Designing a nanobody against Drosophila yakuba crossbronx

The target is the UBC core domain of the protein crossbronx from Drosophila yakuba. The site is a patch of beta strands and neighbouring loops, where hydrophobic side chains lie among polar and charged ones.

Target sequence: QQEYKILAEYKMIESEKLSGIYVIPSYVNSLQWFGVFFGRQGLYMESVFRFTILLPDRFPDDKSLPTIIFQQDVIHPHVCPYTHSLDVSHAFPEWRCGEDHLWQLLKYLQAIFSDPLDSIRGIEVDKLKNSEAAELLITNKEEYMARVQKNIKESKD

Starting nanobody: QLQLQESGPGLVKPSETLSLTCTVSGGSVSSDKYYWGWIRQPPGKGLEWIGHINFLEITKYNPSLENRVTISVDTSKNQFSLKLSSVTAADTAVYYCARNDLLSSNPLDVDYRGQGTLVTVSS

Modelled complex:
Amino acid sequence: QQEYKILAEYKMIESEKLSGIYVIPSYVNSLQWFGVFFGRQGLYMESVFRFTILLPDRFPDDKSLPTIIFQQDVIHPHVCPYTHSLDVSHAFPEWRCGEDHLWQLLKYLQAIFSDPLDSIRGIEVDKLKNSEAAELLITNKEEYMARVQKNIKESKD
Amino acid sequence: QLQLQESGPGLVKPSETLSLTCTVSGGSVSSDKYYWGWIRQPPGKGLEWIGHINFLEITKYNPSLENRVTISVDTSKNQFSLKLSSVTAADTAVYYCARNDLLSSNPLDVDYRGQGTLVTVSS
């Protein structure tokens, strides 16, 4: 039964026709998905960031959030510099069963990478997953861009 | 009940490679809920994070050490390991293996830590 609901989530993603994000469930574990993000605008243009989605055990009937982990360093205020995990809790304080879907999560990922400065609006810096990145983005955009370019170069290897 | 135990030589000569293994019992290094890491405490100093590895074998290292550090996992033995190359006297410390929650943003805020093993770098 869970497998049918996971397949429905995948079909919803296909129906949304999200440009620049592609995901596929793992063949051996449908609670683990592999994805790639192609940056097509803004500071992350030309990036090819690979990531993994970990679905909680009872997904989609689980109030725990899905976890997104990048497979490399990615500087961003919402990305933990130690675990590479993406903090989605500011947009999804809890997972609302039947209302929240993976395509919305992926669309959020696109939005925060399209405009990282907007993504931190109204959030106290000390509540961000990478407050140093946020401070750098605000106070020294040139250095922030240099670090992003290093991440982009690594992503193309 | 989770237990982490460090093993390896307690004395390493300068310029050689420090090699330690952490054996995990009561849990699995393959768990998608944790990352597994190494921290150290030089004599009279605070804790220093060395690096960690997660279930996808993705590593992250302290920038000050990253050119010399390799962390790896052996799922068949339920172990993870540290290699630190080109050691000097400054690498003398008590080394701990550790487990952290995958979503933790502080690598020194471990939820389990081994008892530690002293490694001395000396001729």

Numbering is sequential along each chain, not by an antibody scheme. All structures, and the effect of every mutation, come from computational prediction rather than measurement.

On the target's strands, Leu54 meets the nanobody's Asp32 and Phe55, Thr52 meets its Leu56, and Ile69 its Leu102. In the target's loops, Tyr82 is surrounded by the nanobody's Trp49, His52, Lys60 and Pro107. Each design is made from the baseline, the best sequence so far, which is initially this one.

The first design combines D32K in CDR1 with L102D in CDR3, and predicted affinity falls sharply. Asp32 rests against target Leu54 and Leu102 against target Ile69 in the baseline, but the mutant cannot be placed reliably. A carboxylate beside an isoleucine is plausibly costly, though the charge reversal at 32 may also contribute. Neither mutation is kept.

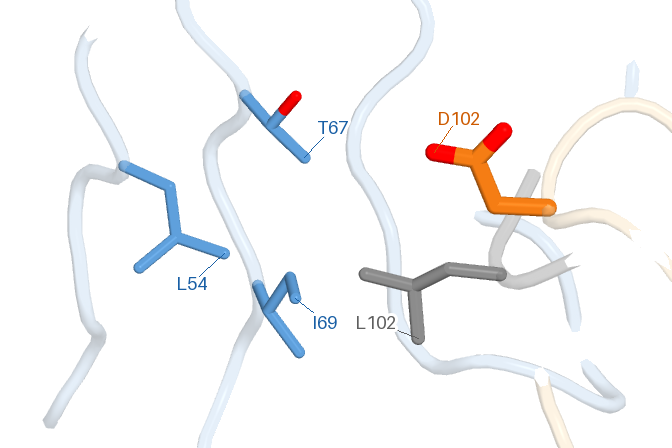
L102D beside target Leu54, Thr67 and Ile69, with the old side chain in gray, the new one in orange and target residues in blue. In every panel, a dashed line is a polar contact in that particular model; a bond that most other predictions lack is treated as absent in the text.

L102Y/S105I, both in CDR3, is predicted to bind far more weakly and is dropped. Ser105 only grazes target Cys80, Tyr82 and Lys129, while Leu102 has its hydrophobic contact with target Ile69. Both replacements add bulk, so crowding is possible, but there is no dependable structure to check this against.

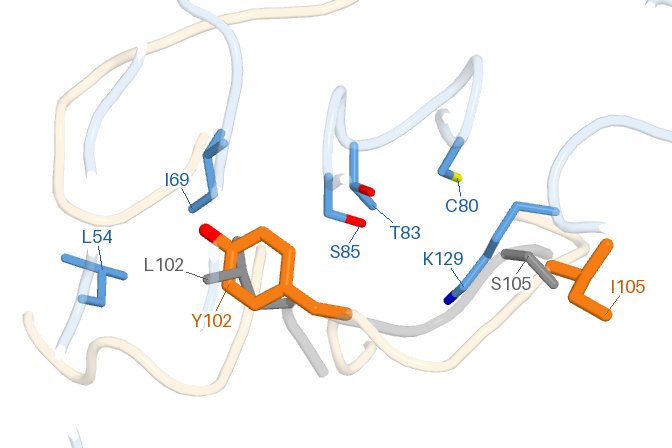
L102Y/S105I with target Leu54, Ile69, Cys80, Thr83, Ser85 and Lys129.

With I58L in CDR2, predicted affinity is essentially unchanged. Leucine lies against target Gln71 just as isoleucine does, which suggests that the branching of the side chain matters little here. The baseline keeps Ile58.

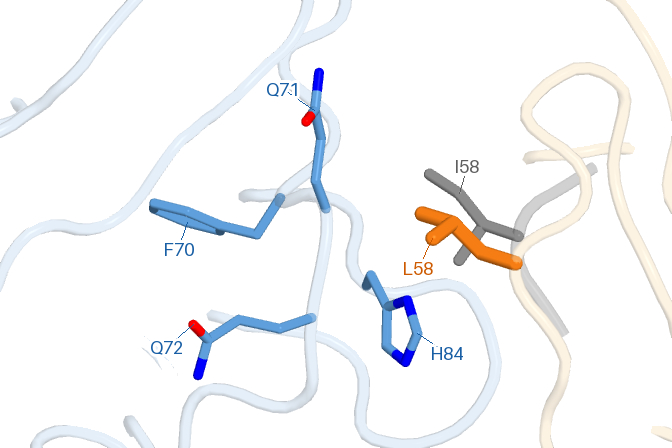
I58L with target Phe70, Gln71, Gln72 and His84.

N106D in CDR3 also leaves predicted binding about where it was. Neither the amide nor the carboxylate makes a persistent contact with the target, so the new charge presumably has little to act on. Asn106 stays.

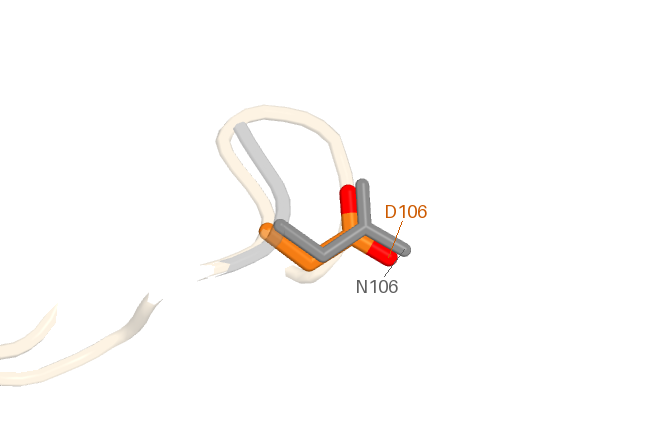
N106D, with no target residue near enough to be drawn.

K60F in CDR2 is predicted to bind far more tightly. The lysine forms a salt bridge with target Asp73, hydrogen-bonds to the backbone of target Pro81 and leans on target Tyr82. Phenylalanine gives up the polar interactions and settles against the target's Tyr82, Thr83 and His84. Elsewhere, the backbone of nanobody Leu103 loses its hydrogen bond to target Lys129. The likely explanation is that burying a ring against this loop is worth more than polar bonds that must compete with water. This design becomes the baseline.

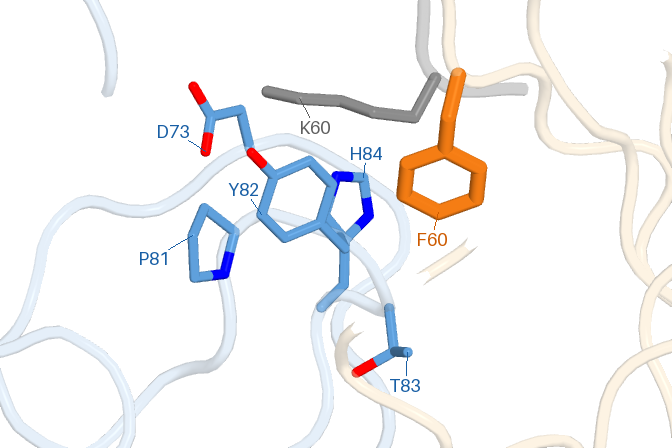
K60F with target Asp73, Pro81, Tyr82, Thr83 and His84.

F60L/S105T is much less likely to bind, by the model, and is set aside. No trustworthy arrangement of the complex emerges. Leucine is hydrophobic but may not replace the flat ring against target Tyr82, Thr83 and His84, although its effect cannot be separated from that of the added methyl at 105.

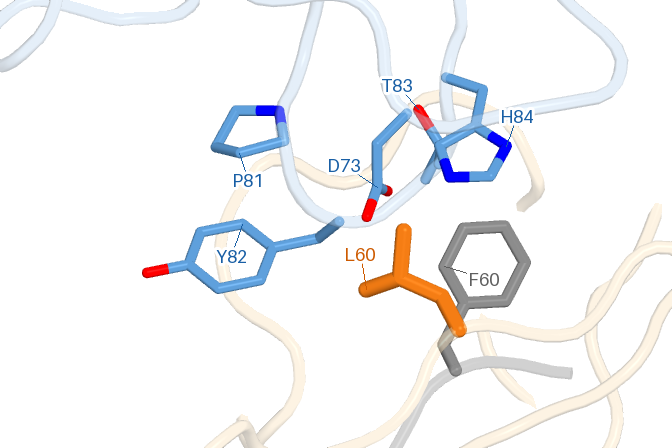
F60L with target Asp73, Pro81, Tyr82, Thr83 and His84.

L102W, made alone, is predicted to destabilize the complex severely. The leucine fits against target Ile69, whereas with tryptophan the nanobody's placement becomes uncertain. Here the loss belongs to position 102, and the simplest inference is that an indole is too large for the space. Leu102 is retained.

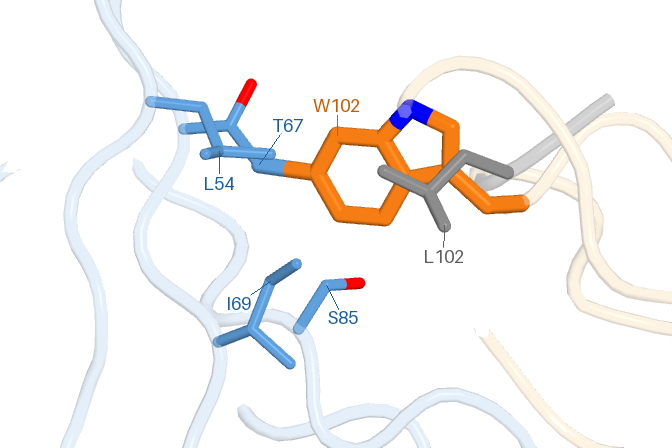
L102W with target Leu54, Thr67, Ile69 and Ser85.

For S104Y in CDR3, predicted affinity drops steeply, so the serine stays. Ser104 makes only glancing contact with target Thr83, and the mutant has no reliable binding geometry, so the contacts do not explain the loss. The loop may need a small residue here to hold its shape.

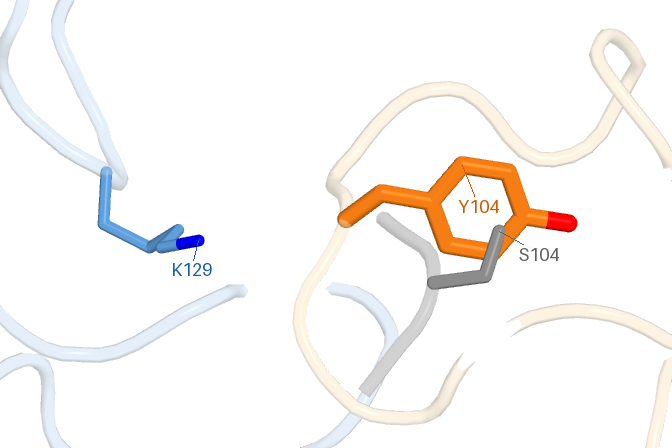
S104Y with target Lys129.

L56I/S105T, spanning CDR2 and CDR3, is predicted to bind much worse and is not kept. In this baseline Leu56 only brushes target Gln32 and Thr52, and isoleucine does the same while also skimming target Gln71. Thr105 sits more firmly on target Cys80 than serine did. These small shifts do not account for the result. Both new residues are beta-branched and might strain their loops.

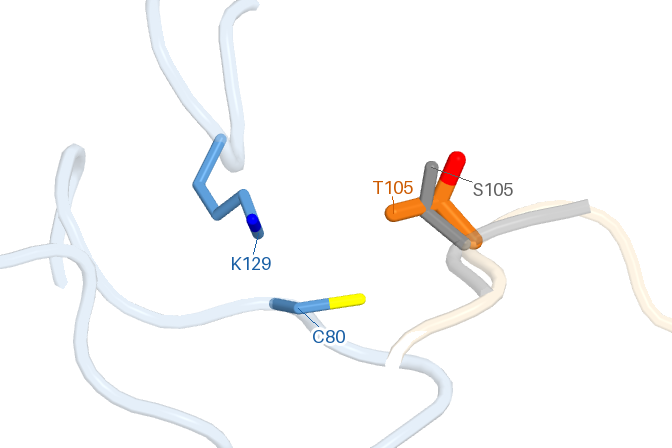
S105T with target Cys80 and Lys129.

L56Q/I58N in CDR2 makes binding far less likely, by the model, and the baseline stands. Two aliphatic side chains become amides, including the isoleucine that lies on target Gln71, and the complex is no longer predicted with confidence. Lost hydrophobic surface is a reasonable guess, but the pair does not tell us which position matters.

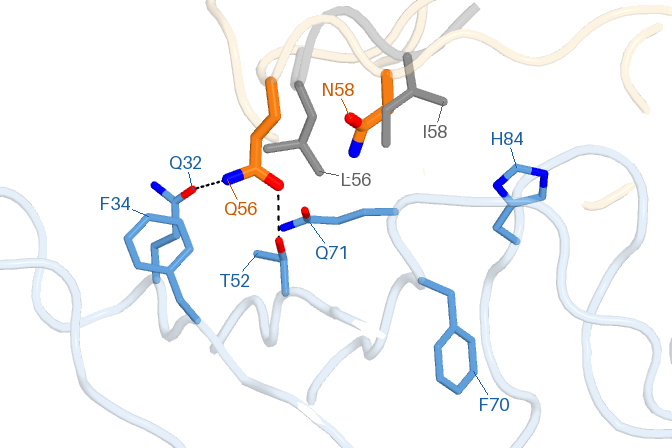
L56Q/I58N with target Gln32, Phe34, Thr52, Phe70, Gln71 and His84.

With F60K/S105E, predicted affinity falls a long way. Lys60 recovers its salt bridge to target Asp73 and its hydrogen bond to the backbone of target Pro81, and touches target Tyr82 and His84. Glu105 lies against target Cys80 and Lys129, forming a salt bridge with the latter. However, the ring at 60 is gone, and nanobody Pro107 comes off target Tyr82. The charge pairs apparently do not repay the lost packing, and neither mutation is carried forward.

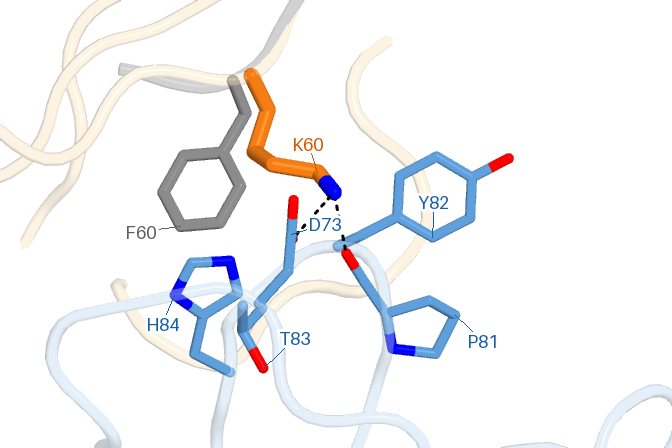
F60K with target Asp73, Pro81, Tyr82, Thr83 and His84.

I58R is predicted to bind much more weakly and is discarded. Arginine preserves the isoleucine's contact with target Gln71 and adds a hydrogen bond to that residue's backbone, so the contacts alone would not suggest a loss. The cost may lie in partly desolvating a charge and ordering a long, flexible side chain.

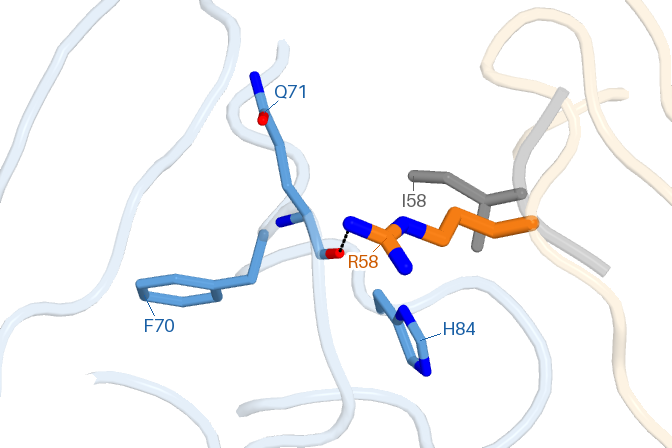
I58R with target Phe70, Gln71 and His84.

K33N/F60Q greatly lowers predicted affinity and is not adopted. It removes both the charge with which Lys33, in CDR1, pairs with target Asp57 and the ring that covers target Tyr82, Thr83 and His84. Either loss could matter, and the mutant's position on the target is too uncertain to say more.

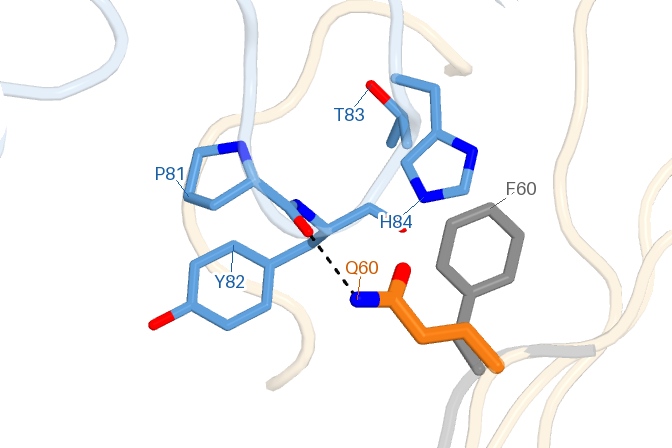
F60Q with target Pro81, Tyr82, Thr83 and His84.

L56Q/I58F is predicted to bind better. Where Leu56 made only light contact, Gln56 hydrogen-bonds to target Thr52 and to the backbone of target Phe70. Phe58 trades the isoleucine's contact with target Gln71 for the target's Gln72, Asp73 and His84, and nanobody Phe55 now reaches target Ile69. Since Gln56 fared poorly alongside Asn58, phenylalanine is evidently the preferred partner at 58, but neither mutation is tested alone and the gain belongs to the pair. Both join Phe60 in the new baseline.

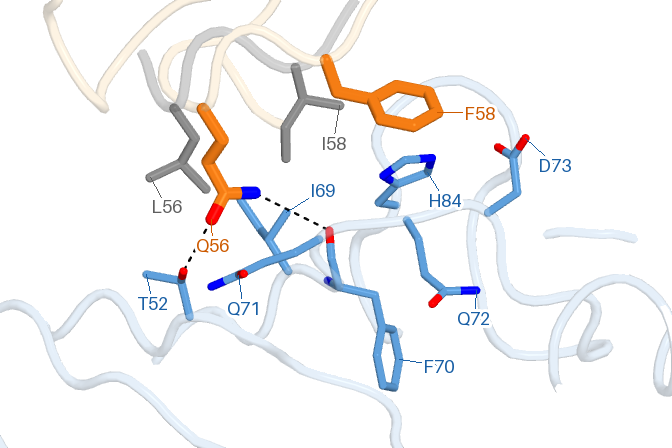
L56Q/I58F with target Thr52, Ile69, Phe70, Gln71, Gln72, Asp73 and His84.

F60K on this background is predicted to destabilize the complex greatly. Phe60 here spans the target loop from Pro81 to His84. Lysine still touches target Tyr82 and restores the bonds to target Asp73 and the Pro81 backbone, while nanobody Tyr35 gains packing and a backbone hydrogen bond at target Thr83. Meanwhile Phe58 shifts from target Asp73 to Gln71, and Phe55 leaves target Ile69. This single reversion supports the idea that the ring's packing outweighs those polar contacts. Phe60 remains.

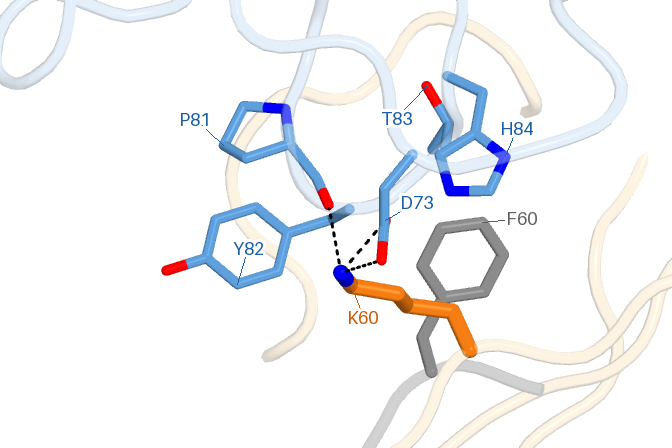
F60K with target Asp73, Pro81, Tyr82, Thr83 and His84.

F60Q/L102Q is, by the model, far less likely to bind, and the baseline is unchanged. Amides replace the ring on the target's Pro81 to His84 loop and the leucine on target Ile69, and no convincing bound structure results. Losing hydrophobic contact in both places is the probable cause, though their shares are unknown.

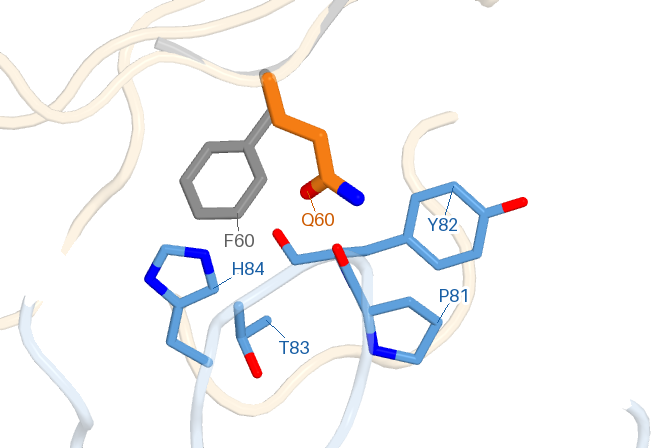
F60Q, laid onto the earlier design's pose, with target Pro81, Tyr82, Thr83 and His84.

The best design overall is L56Q/I58F/K60F. It is predicted to bind far better than the starting nanobody, and its interface is modelled with confidence.

Final sequence: QLQLQESGPGLVKPSETLSLTCTVSGGSVSSDKYYWGWIRQPPGKGLEWIGHINFQEFTFYNPSLENRVTISVDTSKNQFSLKLSSVTAADTAVYYCARNDLLSSNPLDVDYRGQGTLVTVSS

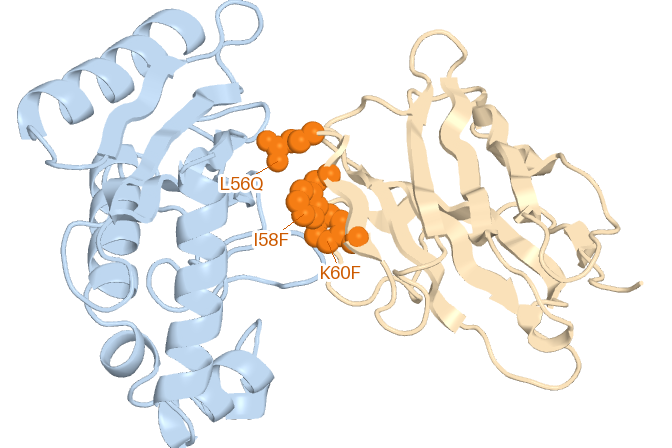
The whole final complex, with the target in pale blue, the nanobody in pale orange and the side chains of L56Q/I58F/K60F as orange spheres.

What the predictions favor against this target is, above all, aromatic packing on its Pro81 to His84 loop. Phenylalanine at nanobody position 60 has the clearest support, with Trp49, His52 and Pro107 also gathered around target Tyr82. Next to it, they favor phenylalanine at 58 together with a glutamine at 56 that can hydrogen-bond to the target's strands. Those strands also take hydrophobic contacts from nanobody Phe55, Leu102 and Leu103, while in CDR1 Asp32 rests on target Leu54 and Lys33 pairs with target Asp57.

The predictions disfavor lysine at 60, arginine at 58, tryptophan at 102 and tyrosine at 104. Every design that replaces Leu102 or Ser105 is predicted to bind much worse, so both are best left alone, although Ser105 only ever changes in company. An added salt bridge or hydrogen bond is not in itself a reason to expect tighter binding here, least of all when it displaces a well-packed ring.